# An antibody Fv against a heavy-metal-associated domain

The target was a heavy-metal-associated domain-containing protein from Actinomycetes.

Target sequence (residues written without a prefix): MNEVSYKVSGMSCAHCADAITRSLNALPGIDAVAVDIATGTVRVSGSGSAEDIRAAVAEAGYEVVHA

Starting Fv (heavy chain H: and light chain L:, each numbered sequentially): VH: QVQLVQSGAEVKKPGSSVKVSCKASGGTISNRPIGWVRQAPGQGLEWVGSVIPVFDTINYARKFQGRVTITADKSSNIAYMELTSLRFEDTAVYYCARAERVEAEDGSPSSNLELAVWGQGTTVTVSS VL: QSALTQPPSASGSPGQSVTISCTGTYNDDDFGYSLSWYQQHAGKVPKLMIFEASKRVSGVPDRFSGSKSGNTASLTVSGLQAEDEADYYCSSLTGNFTRHVFGGGTKLTVL

Computed backbone of the complex, before any changes:
């Protein structure tokens, strides 16, 4: 159970979801990514750190929102 | 190295259902997407759908929506694809494939996960 | 992409080069990023050869190369050999497999 869920702002379309998925999949240690556009949620499985995940989302042009 | 072994050939009547299994060895199925692809005799490859077992996230190609159910049993390390209301045109080889991070010739890893590990295929014949 | 179009066949003599095209839907900015090529010999499972339009999988002979221009990807097989006779499929991997599609396939014949 190494799933972590992130809320991401600005994600409104399939292209947005694809960009975030590509950026996260490029990180070492990421096993799986699932994006839910309707809820603005990104689920990540693997050994990636929260800081690296946040940076990868930012590189895709989006922002992890603090809860 | 993950390997995928599929269940044996099936002969089914029209209107019935088939459930194909895909068992992983040398690794778990829970940490990567599993895709299902079929190939009718003499025809091309056709996407059926996928599951991401760790999230239980499931997607079906539009053509199969309503007739296909894809699942994964993480404890047994088996993915399943069930197709209902079988027709003669569902006669095909059904493949499972696991998405992997692959290495380019220069050693760099892929940005996407790619379907690099394939099961041997399961022949489903729909015949009256 | 909702569809990928390939020629149904291609042919060449040993030592020649053959190019197989794969044309996607208009205006897809992500086309080449998600584009892969598979080789399938008769009776065998598909084998991933090229990913991200132009990146050759480690271990694939360097006579296989991929490229793209606009919404058309190309697989070029140079120095054609008898064992290159197979079916070739392009595919588009988008949305973490939610919009995965294959081209119709191209049967490559070595004359």
């Amino acid at each position: 159970m190494n799933e972590v869920s992130y809320k991401v702002s600005g994600m409104s379309c399939a292209h947005c979801a694809d960009a975030i998925t590509r950026s996260l999949n490029a990180l070492p240690g990421i096993d799986a990514v699932a994006v839910d556009i309707a809820t603005g949620t990104v689920r990540v499985s693997g050994s990636g750190s929260a800081e690296d995940i946040r940076a990868a989302v930012a590189e895709a042009g989006y922002e992890v929102v603090h809860a | 190295q993950v390997q995928l072994v599929q269940s044996g050939a099936e002969v089914k009547k029209p209107g019935s259902s088939v459930k194909v299994s895909c068992k992983a060895s040398g690794g778990t199925i829970s940490n990567r997407p599993i895709g299902w692809v079929r190939q009718a005799p003499g025809q091309g490859l056709e996407w059926v759908g996928s599951v991401i077992p760790v999230f239980d996230t499931i997607n079906y190609a539009r053509k199969f929506q309503g007739r296909v159910t894809i699942t994964a049993d993480k404890s047994s390390n088996i993915a399943y694809m069930e197709l209902t209301s079988l027709r003669f045109e569902d006669t095909a080889v059904y493949y499972c494939a696991r998405a992997e991070r692959v290495e380019a010739e220069d050693g760099s890893p892929s940005s996407n996960l790619e379907l690099a590990v394939w099961g041997q295929g399961t022949t489903v014949t729909v015949s009256s | 992409q909702s569809a990928l179009t390939q020629p149904p066949s291609a042919s060449g003599s040993p030592g020649q080069s053959v190019t197989i095209s794969c044309t996607g839907t208009y205006n897809d900015d992500d086309f080449g990023y998600s584009l892969s090529w598979y080789q399938q010999h008769a009776g065998k499972v598909p084998k991933l050869m090229i990913f991200e339009a132009s990146k050759r999988v480690s271990g694939v002979p360097d006579r296989f190369s991929g490229s793209k221009s606009g919404n058309t990807a190309s697989l070029t097989v140079s120095g054609l050999q008898a064992e290159d006779e197979a079916d070739y499929y392009c595919s588009s991997l988008t949305g973490n497999f939610t919009r995965h599609v294959f081209g119709g396939g191209t049967k490559l014949t070595v004359l």

Every structure and effect described here was computed rather than measured.

## Step 1: L:L35F, L:T98S and L:H100Y

Together, L:L35F, L:T98S and L:H100Y were predicted to be affinity-neutral, so the starting design remained the baseline. None of these positions, in CDR-L1 and CDR-L3, made steady contact with the target before or after. Elsewhere, L:D30 and L:Y33 let go of R22, and L:N96 lost its hydrogen bond to the V33 backbone, at no apparent cost.

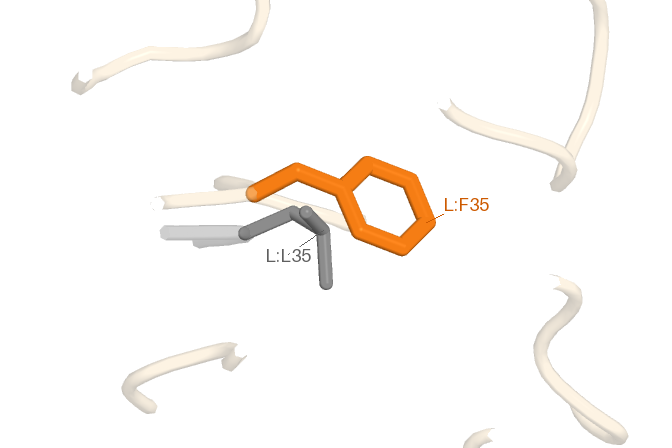
L:L35F, with no target residue close enough to draw; close-ups show old side chains in gray, new ones in orange and target residues in blue. The close-ups each come from a single predicted structure, whose polar contacts are dashed; the text follows the consensus of the predictions, so the two can differ.

## Step 2: H:F55N and L:D30Q

Were H:F55N and L:D30Q adopted, the prediction was that the target would be held far more weakly. Both were dropped. In CDR-H2, H:F55 had rested on a patch of target strands formed by E3, A32 to A34 and R43 to S45. L:D30 had hydrogen-bonded to H15 and formed a salt bridge with R22.

The variant could not be placed reliably on the target. A small, polar asparagine would cover the patch poorly, although the loss of charge at L:30 may also have mattered.

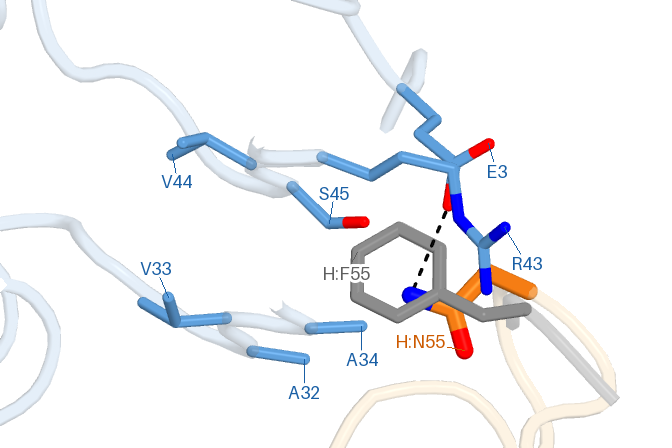
H:F55N beside target residues E3, A32 to A34 and R43 to S45.

## Step 3: L:D30S and L:Y33R

L:D30S and L:Y33R left the binder about as potent as the baseline in the prediction, and were not kept. Serine gave up the bonds to H15 and R22 but removed a negative charge near D18. L:R33 still packed against R22 and hydrogen-bonded to it through its own backbone, despite their like charges. H:N112 and L:L93 gained hydrogen bonds to N25 and R22, respectively. Gains and losses may have cancelled, but neither original CDR-L1 side chain looked essential.

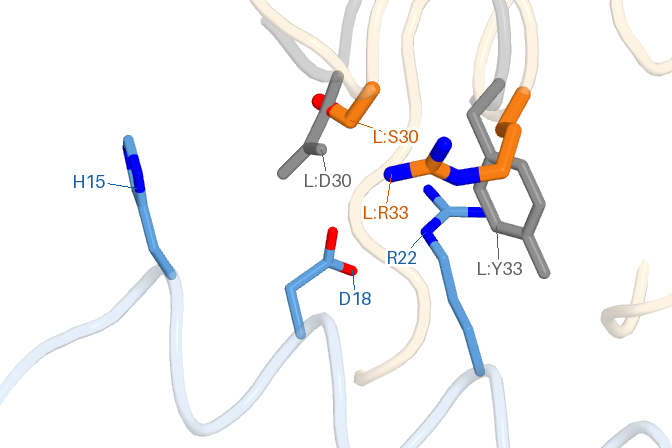
L:D30S and L:Y33R with target residues H15, D18 and R22.

## Step 4: H:R32Y and L:T94I

With H:R32Y and L:T94I, the binder was expected to bind less tightly, and the baseline stood. H:R32, in CDR-H1, had formed a salt bridge with D31 and hydrogen bonds to the I30 and D31 backbone, whereas L:T94 only grazed D18. The variant had no dependable binding geometry. Tyrosine cannot supply the charge that complements D31, which made it the likelier cause.

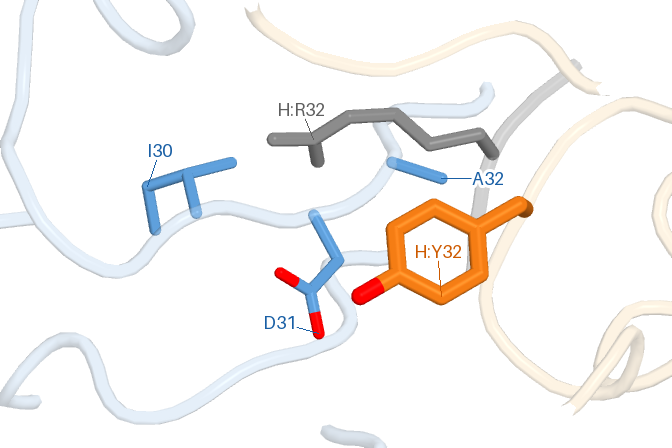
H:R32Y near target residues I30, D31 and A32.

## Step 5: H:F55M and L:Y33R

The combination of H:F55M and L:Y33R was computed to be affinity-reducing and was set aside. Its position on the target was uncertain. Since L:Y33R had been tolerated in step 3, albeit with another partner, suspicion fell on H:F55M. Methionine is hydrophobic but flexible, so the strand patch probably favored the broad, rigid face of a ring.

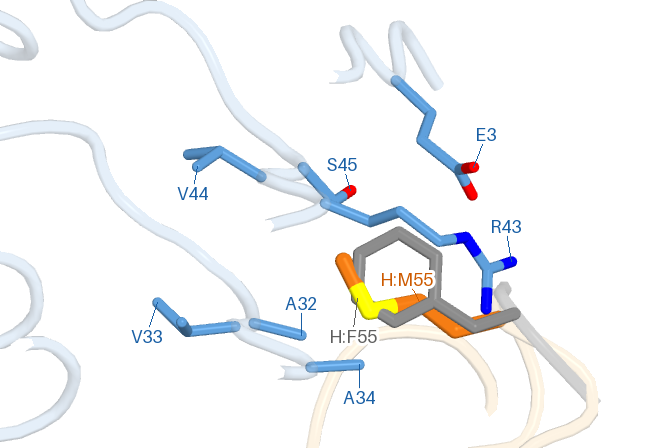
H:F55M with target residues E3, A32 to A34 and R43 to S45.

## Step 6: H:L113V and L:N96H

Had H:L113V and L:N96H been adopted, the modelled hold on the target would have been about equally tight, so the baseline was unchanged. Shortening H:L113, in CDR-H3, removed only a glancing contact with D31. At L:96, histidine kept the packing on T21 and traded a hydrogen bond to the V33 backbone for packing on V35, apparently an even exchange.

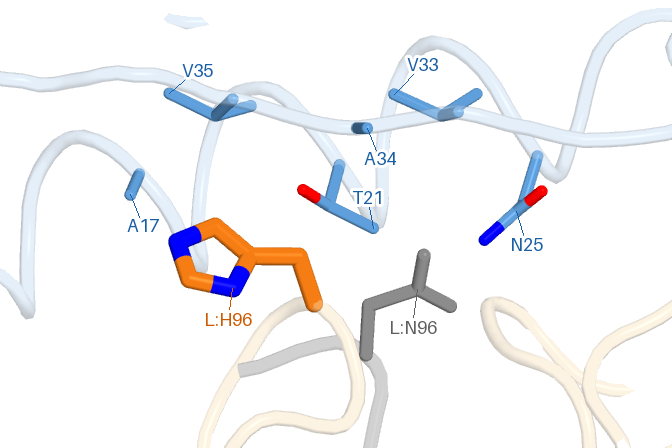
L:N96H among target residues A17, T21, N25 and V33 to V35.

## Step 7: L:S34D and L:G95F

L:S34D and L:G95F rendered the binder far more potent in the prediction, and this variant became the baseline. L:G95, in CDR-L3, had offered only a backbone hydrogen bond to D18. Phenylalanine kept that bond and laid its ring against A14, A17, D18 and I37. Small alanines leave room on a helix surface, and a ring can bury them together with the nearby isoleucine.

Next door, L:N96 moved its hydrogen bond from the V33 backbone to that of V35 and packed on A34 and V35. The L:D30 salt bridge and the bond from H:R32 to I30 were lost. L:34 had no steady contact in either form, so the ring was the more plausible source of the gain.

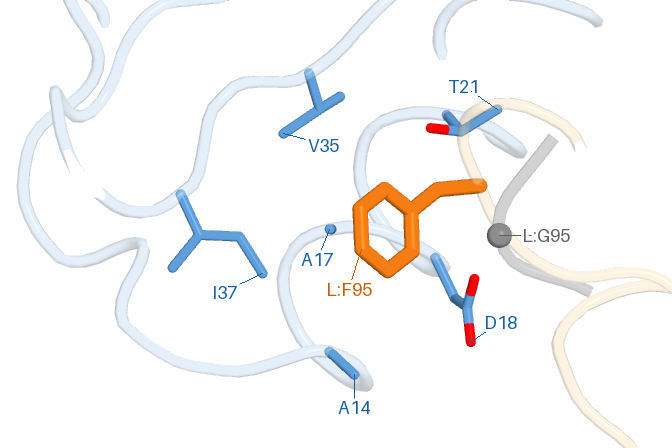
L:G95F with target residues A14, A17, D18, T21, V35 and I37.

## Step 8: H:V54Y and L:F95R

With H:V54Y and L:F95R, much weaker binding was expected, and neither was retained. No trustworthy complex emerged. Arginine might seem a good partner for D18, but it put a charge where the ring had covered largely nonpolar surface. Tyrosine also added bulk where H:V54 had met M1 and S45, so either replacement could have contributed.

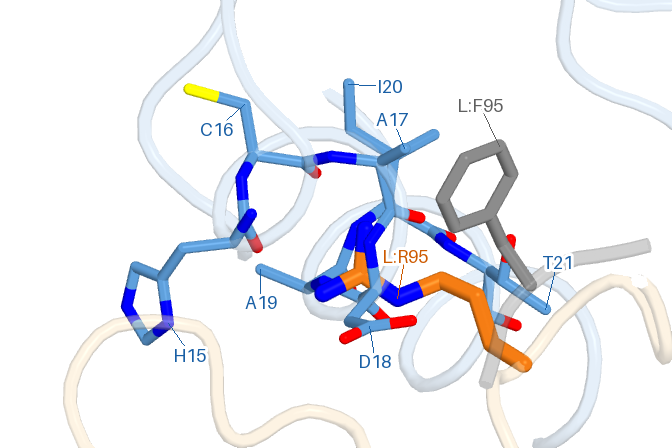
L:F95R, with the variant laid onto the earlier design's pose, near target residues H15 to T21.

## Step 9: L:F95Y and L:N96L

L:F95Y with L:N96L was predicted to be a strongly affinity-reducing change and was discarded. Tyrosine adds only a hydroxyl, yet its ring left A14, A17 and I37 for D18, T21 and R22, and its backbone bond to D18 disappeared. Leucine packed on A17, T21 and V35 but lacked asparagine's hydrogen bond to the V35 backbone. The hydroxyl may have suited the nonpolar site poorly, or leucine may have displaced the ring.

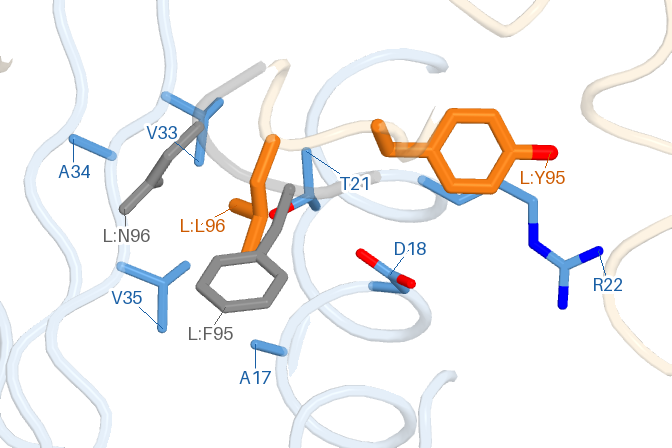
L:F95Y and L:N96L with target residues A17, D18, T21, R22 and V33 to V35.

## Step 10: L:F95G and L:H100Y

Adopting L:F95G and L:H100Y would have left the target held far more weakly, according to the prediction, so the baseline stayed. Glycine preserved the backbone bond to D18 but lost all the ring's packing, and L:N96 lost its bond to V35.

L:H100Y made no steady contact and had been part of the neutral step 1. Because L:D34 was still present, this was the clearest evidence that phenylalanine accounted for the gain in step 7.

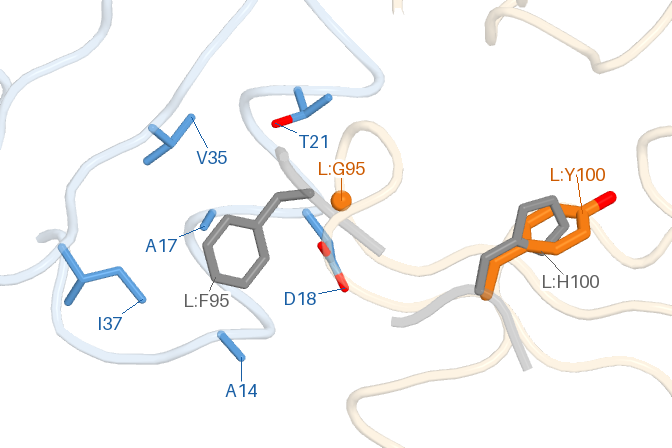
L:F95G and L:H100Y, shown with target residues A14, A17, D18, T21, V35 and I37.

## Step 11: H:G107P, H:S111G and H:E114A

H:G107P, H:S111G and H:E114A made the binder more potent in the prediction and were carried into a new baseline. All lay in CDR-H3. H:107 and H:114 had no steady target contact, and H:111 actually gave up a backbone hydrogen bond to A26.

The gains appeared nearby: H:R101 packed on P28 and hydrogen-bonded to its backbone, and H:L113 packed on D31. Meanwhile, H:N31, H:R32 and H:F55 each shed a contact. Proline restricts a backbone and glycine frees it, so the loop may have settled better, though no single replacement could be credited.

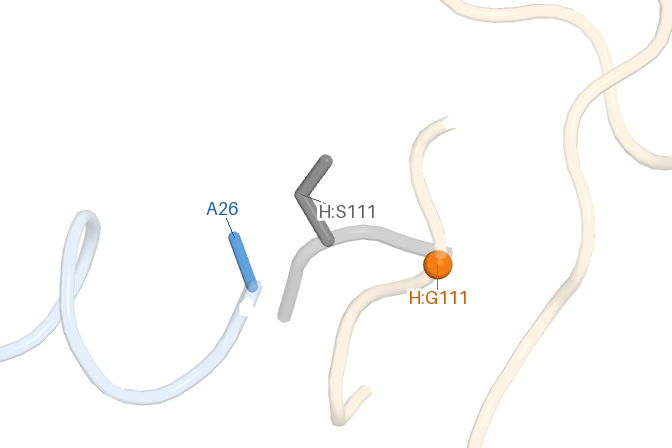
H:S111G next to target residue A26.

## Step 12: H:P109S and H:N112G

With H:P109S and H:N112G, the binder was expected to bind more tightly, and the pair joined the baseline. H:109 stayed clear of the target, while glycine at H:112 reduced the packing on N25 to a light touch. L:E52, in CDR-L2, gained packing on R22, and H:R101 lost its bond to P28. These contacts did not readily explain the improvement; a change in loop flexibility was one possibility.

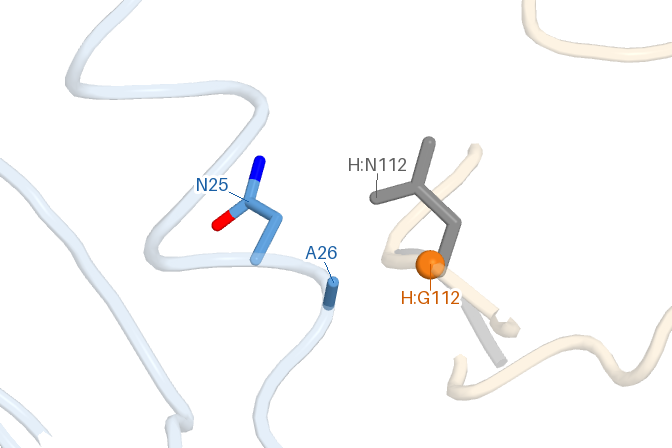
H:N112G beside target residues N25 and A26.

## Step 13: L:D30E and L:F95D

The L:D30E and L:F95D variant was computed to reduce affinity greatly and was not taken forward. The longer glutamate reached R22 for a salt bridge, though it lost the hydrogen bond to H15. L:D95 made no steady contact, and L:Y33 slipped off D18 and T21. Aspartate cannot cover a nonpolar patch and would be repelled by D18, which probably outweighed any benefit from the salt bridge.

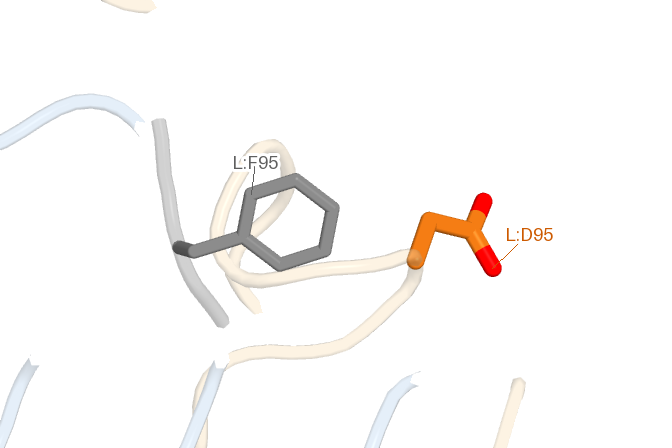
L:F95D, with the old binder laid onto the new pose and no target residue close enough to draw.

## Step 14: H:G112Y and L:Y33F

Were H:G112Y and L:Y33F adopted, the target was predicted to be held about as tightly as before, and the baseline was kept. L:F33 reproduced tyrosine's contacts with D18, T21 and R22, suggesting that the hydroxyl was dispensable. H:Y112 added packing on R22, N25 and A26, but H:R101 exchanged its bonds to N25 and I30 for one to A26, and L:E52 left R22. The extra packing may simply have offset what it disturbed.

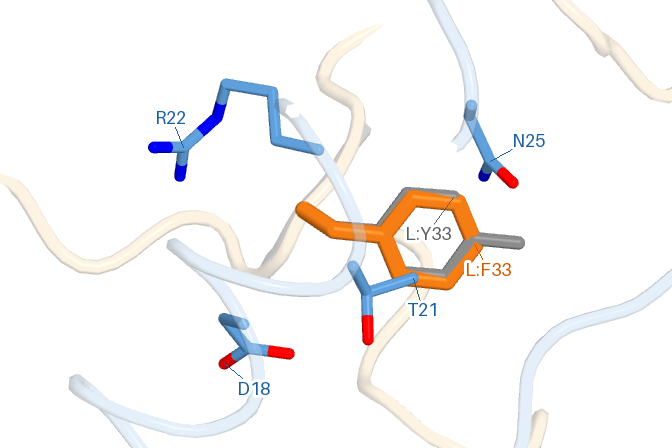
L:Y33F with target residues D18, T21, R22 and N25.

## Step 15: H:R101L and L:G32K

H:R101L and L:G32K rendered the binder far less potent in the prediction and were dropped. H:R101 had hydrogen-bonded to the backbone of N25, L27 and I30, where a target helix runs into a loop. Arginine suits such exposed carbonyls; leucine cannot bond to them and merely brushed N25.

L:K32 lost glycine's backbone bond to R22 and added positive charge to a loop facing that arginine. The binder shifted on the target, and the salt bridge from H:R32 to D31 broke. Both replacements were plausible causes.

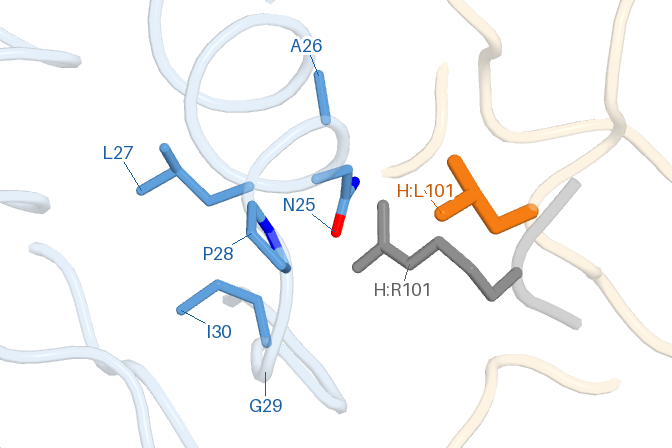
H:R101L beside target residues N25 to I30.

## Step 16: H:N31Y, H:I52T and L:L93K

With H:N31Y, H:I52T and L:L93K, weaker binding was expected, so the baseline held. All three original residues had been only marginally in contact. H:Y31 gained packing on M1 and D31, H:T52 just reached A32, and L:K93 had no steady contact. Elsewhere, L:F95 picked up T21, R22 and N25, while L:G32 and L:Y33 lost their backbone bonds to R22. The replaced residues may have helped position the loops.

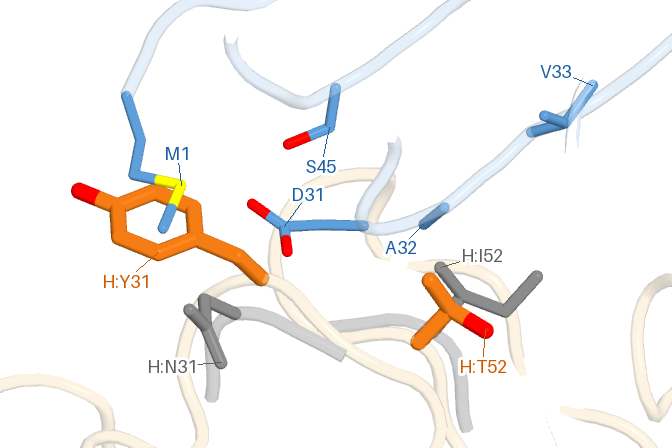
H:N31Y and H:I52T with target residues M1, D31 to V33 and S45.

## Step 17: H:R32D, H:V54L and H:R101L

Together, H:R32D, H:V54L and H:R101L were predicted to be strongly affinity-reducing, and none was kept. The variant's placement was unreliable. Aspartate would turn the attraction to D31 into repulsion, H:L101 again removed arginine's hydrogen-bond donors, and H:L54 added bulk beside S45. The result agreed with steps 4 and 15 without separating these effects.

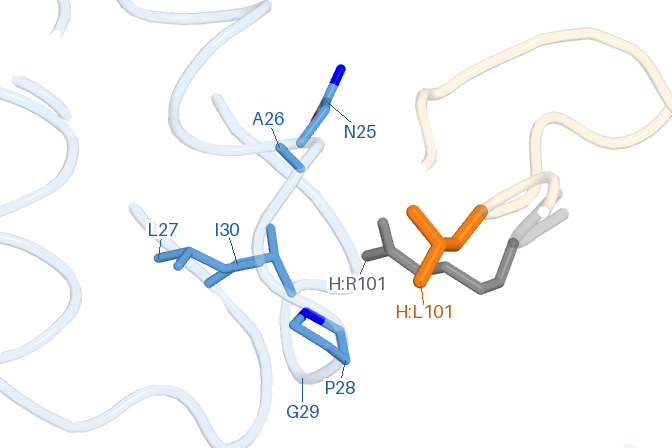
H:R101L, with the variant laid onto the earlier design's pose, near target residues N25 to I30.

## Step 18: H:P33L and L:Y33F

Adopting H:P33L and L:Y33F would have weakened the modelled hold on the target, and the baseline remained. L:F33 again kept tyrosine's contacts, which pointed toward H:P33L. The proline had only skimmed D31 and A32, and leucine made no steady contact. H:V54 also left S45, although H:N31, H:R32 and H:R101 gained contacts. Proline's rigidity may have supported CDR-H1, but the contacts alone did not settle this.

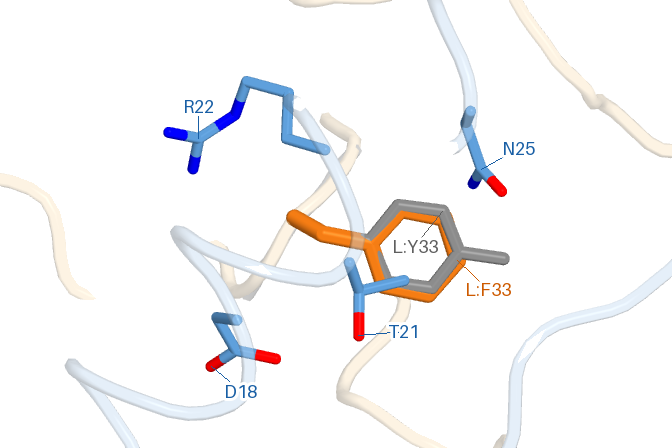
L:Y33F alongside target residues D18, T21, R22 and N25.

## The final design

The best design was the baseline from step 12, carrying L:S34D, L:G95F, H:G107P, H:P109S, H:S111G, H:N112G and H:E114A. It was predicted to bind far more tightly than the starting Fv, with a confidently modelled interface.

Final sequence: VH: QVQLVQSGAEVKKPGSSVKVSCKASGGTISNRPIGWVRQAPGQGLEWVGSVIPVFDTINYARKFQGRVTITADKSSNIAYMELTSLRFEDTAVYYCARAERVEAEDPSSSGGLALAVWGQGTTVTVSS VL: QSALTQPPSASGSPGQSVTISCTGTYNDDDFGYDLSWYQQHAGKVPKLMIFEASKRVSGVPDRFSGSKSGNTASLTVSGLQAEDEADYYCSSLTFNFTRHVFGGGTKLTVL

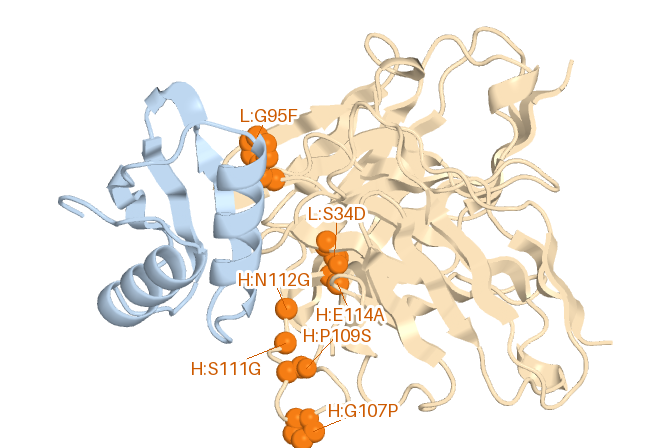
The final complex, with the target in pale blue, the binder in pale orange and side chains that differ from the start as orange spheres.

## What this target wants from a binder

The predictions favored two phenylalanines: L:F95 against A14, A17, D18 and I37, and H:F55 on the strands around A32 to A34 and R43 to S45. They also favored two arginines, H:R32 to pair with D31 and H:R101 to bond to the backbone from N25 to I30. Support was strongest for L:F95, and the other assignments were inferred from combined replacements.

Around these anchors, the favored design kept a hydrogen-bond donor at L:96 for the V35 backbone, glycine at L:32, valine at H:54 and proline at H:33. L:30, L:33 and H:112 were more forgiving, and CDR-H3 benefited from changes at positions with little direct contact.

The predictions argued against glycine, charged residues and probably tyrosine at L:95, non-aromatic side chains at H:55, and removing either arginine. New contacts elsewhere did not make up for losing an anchor.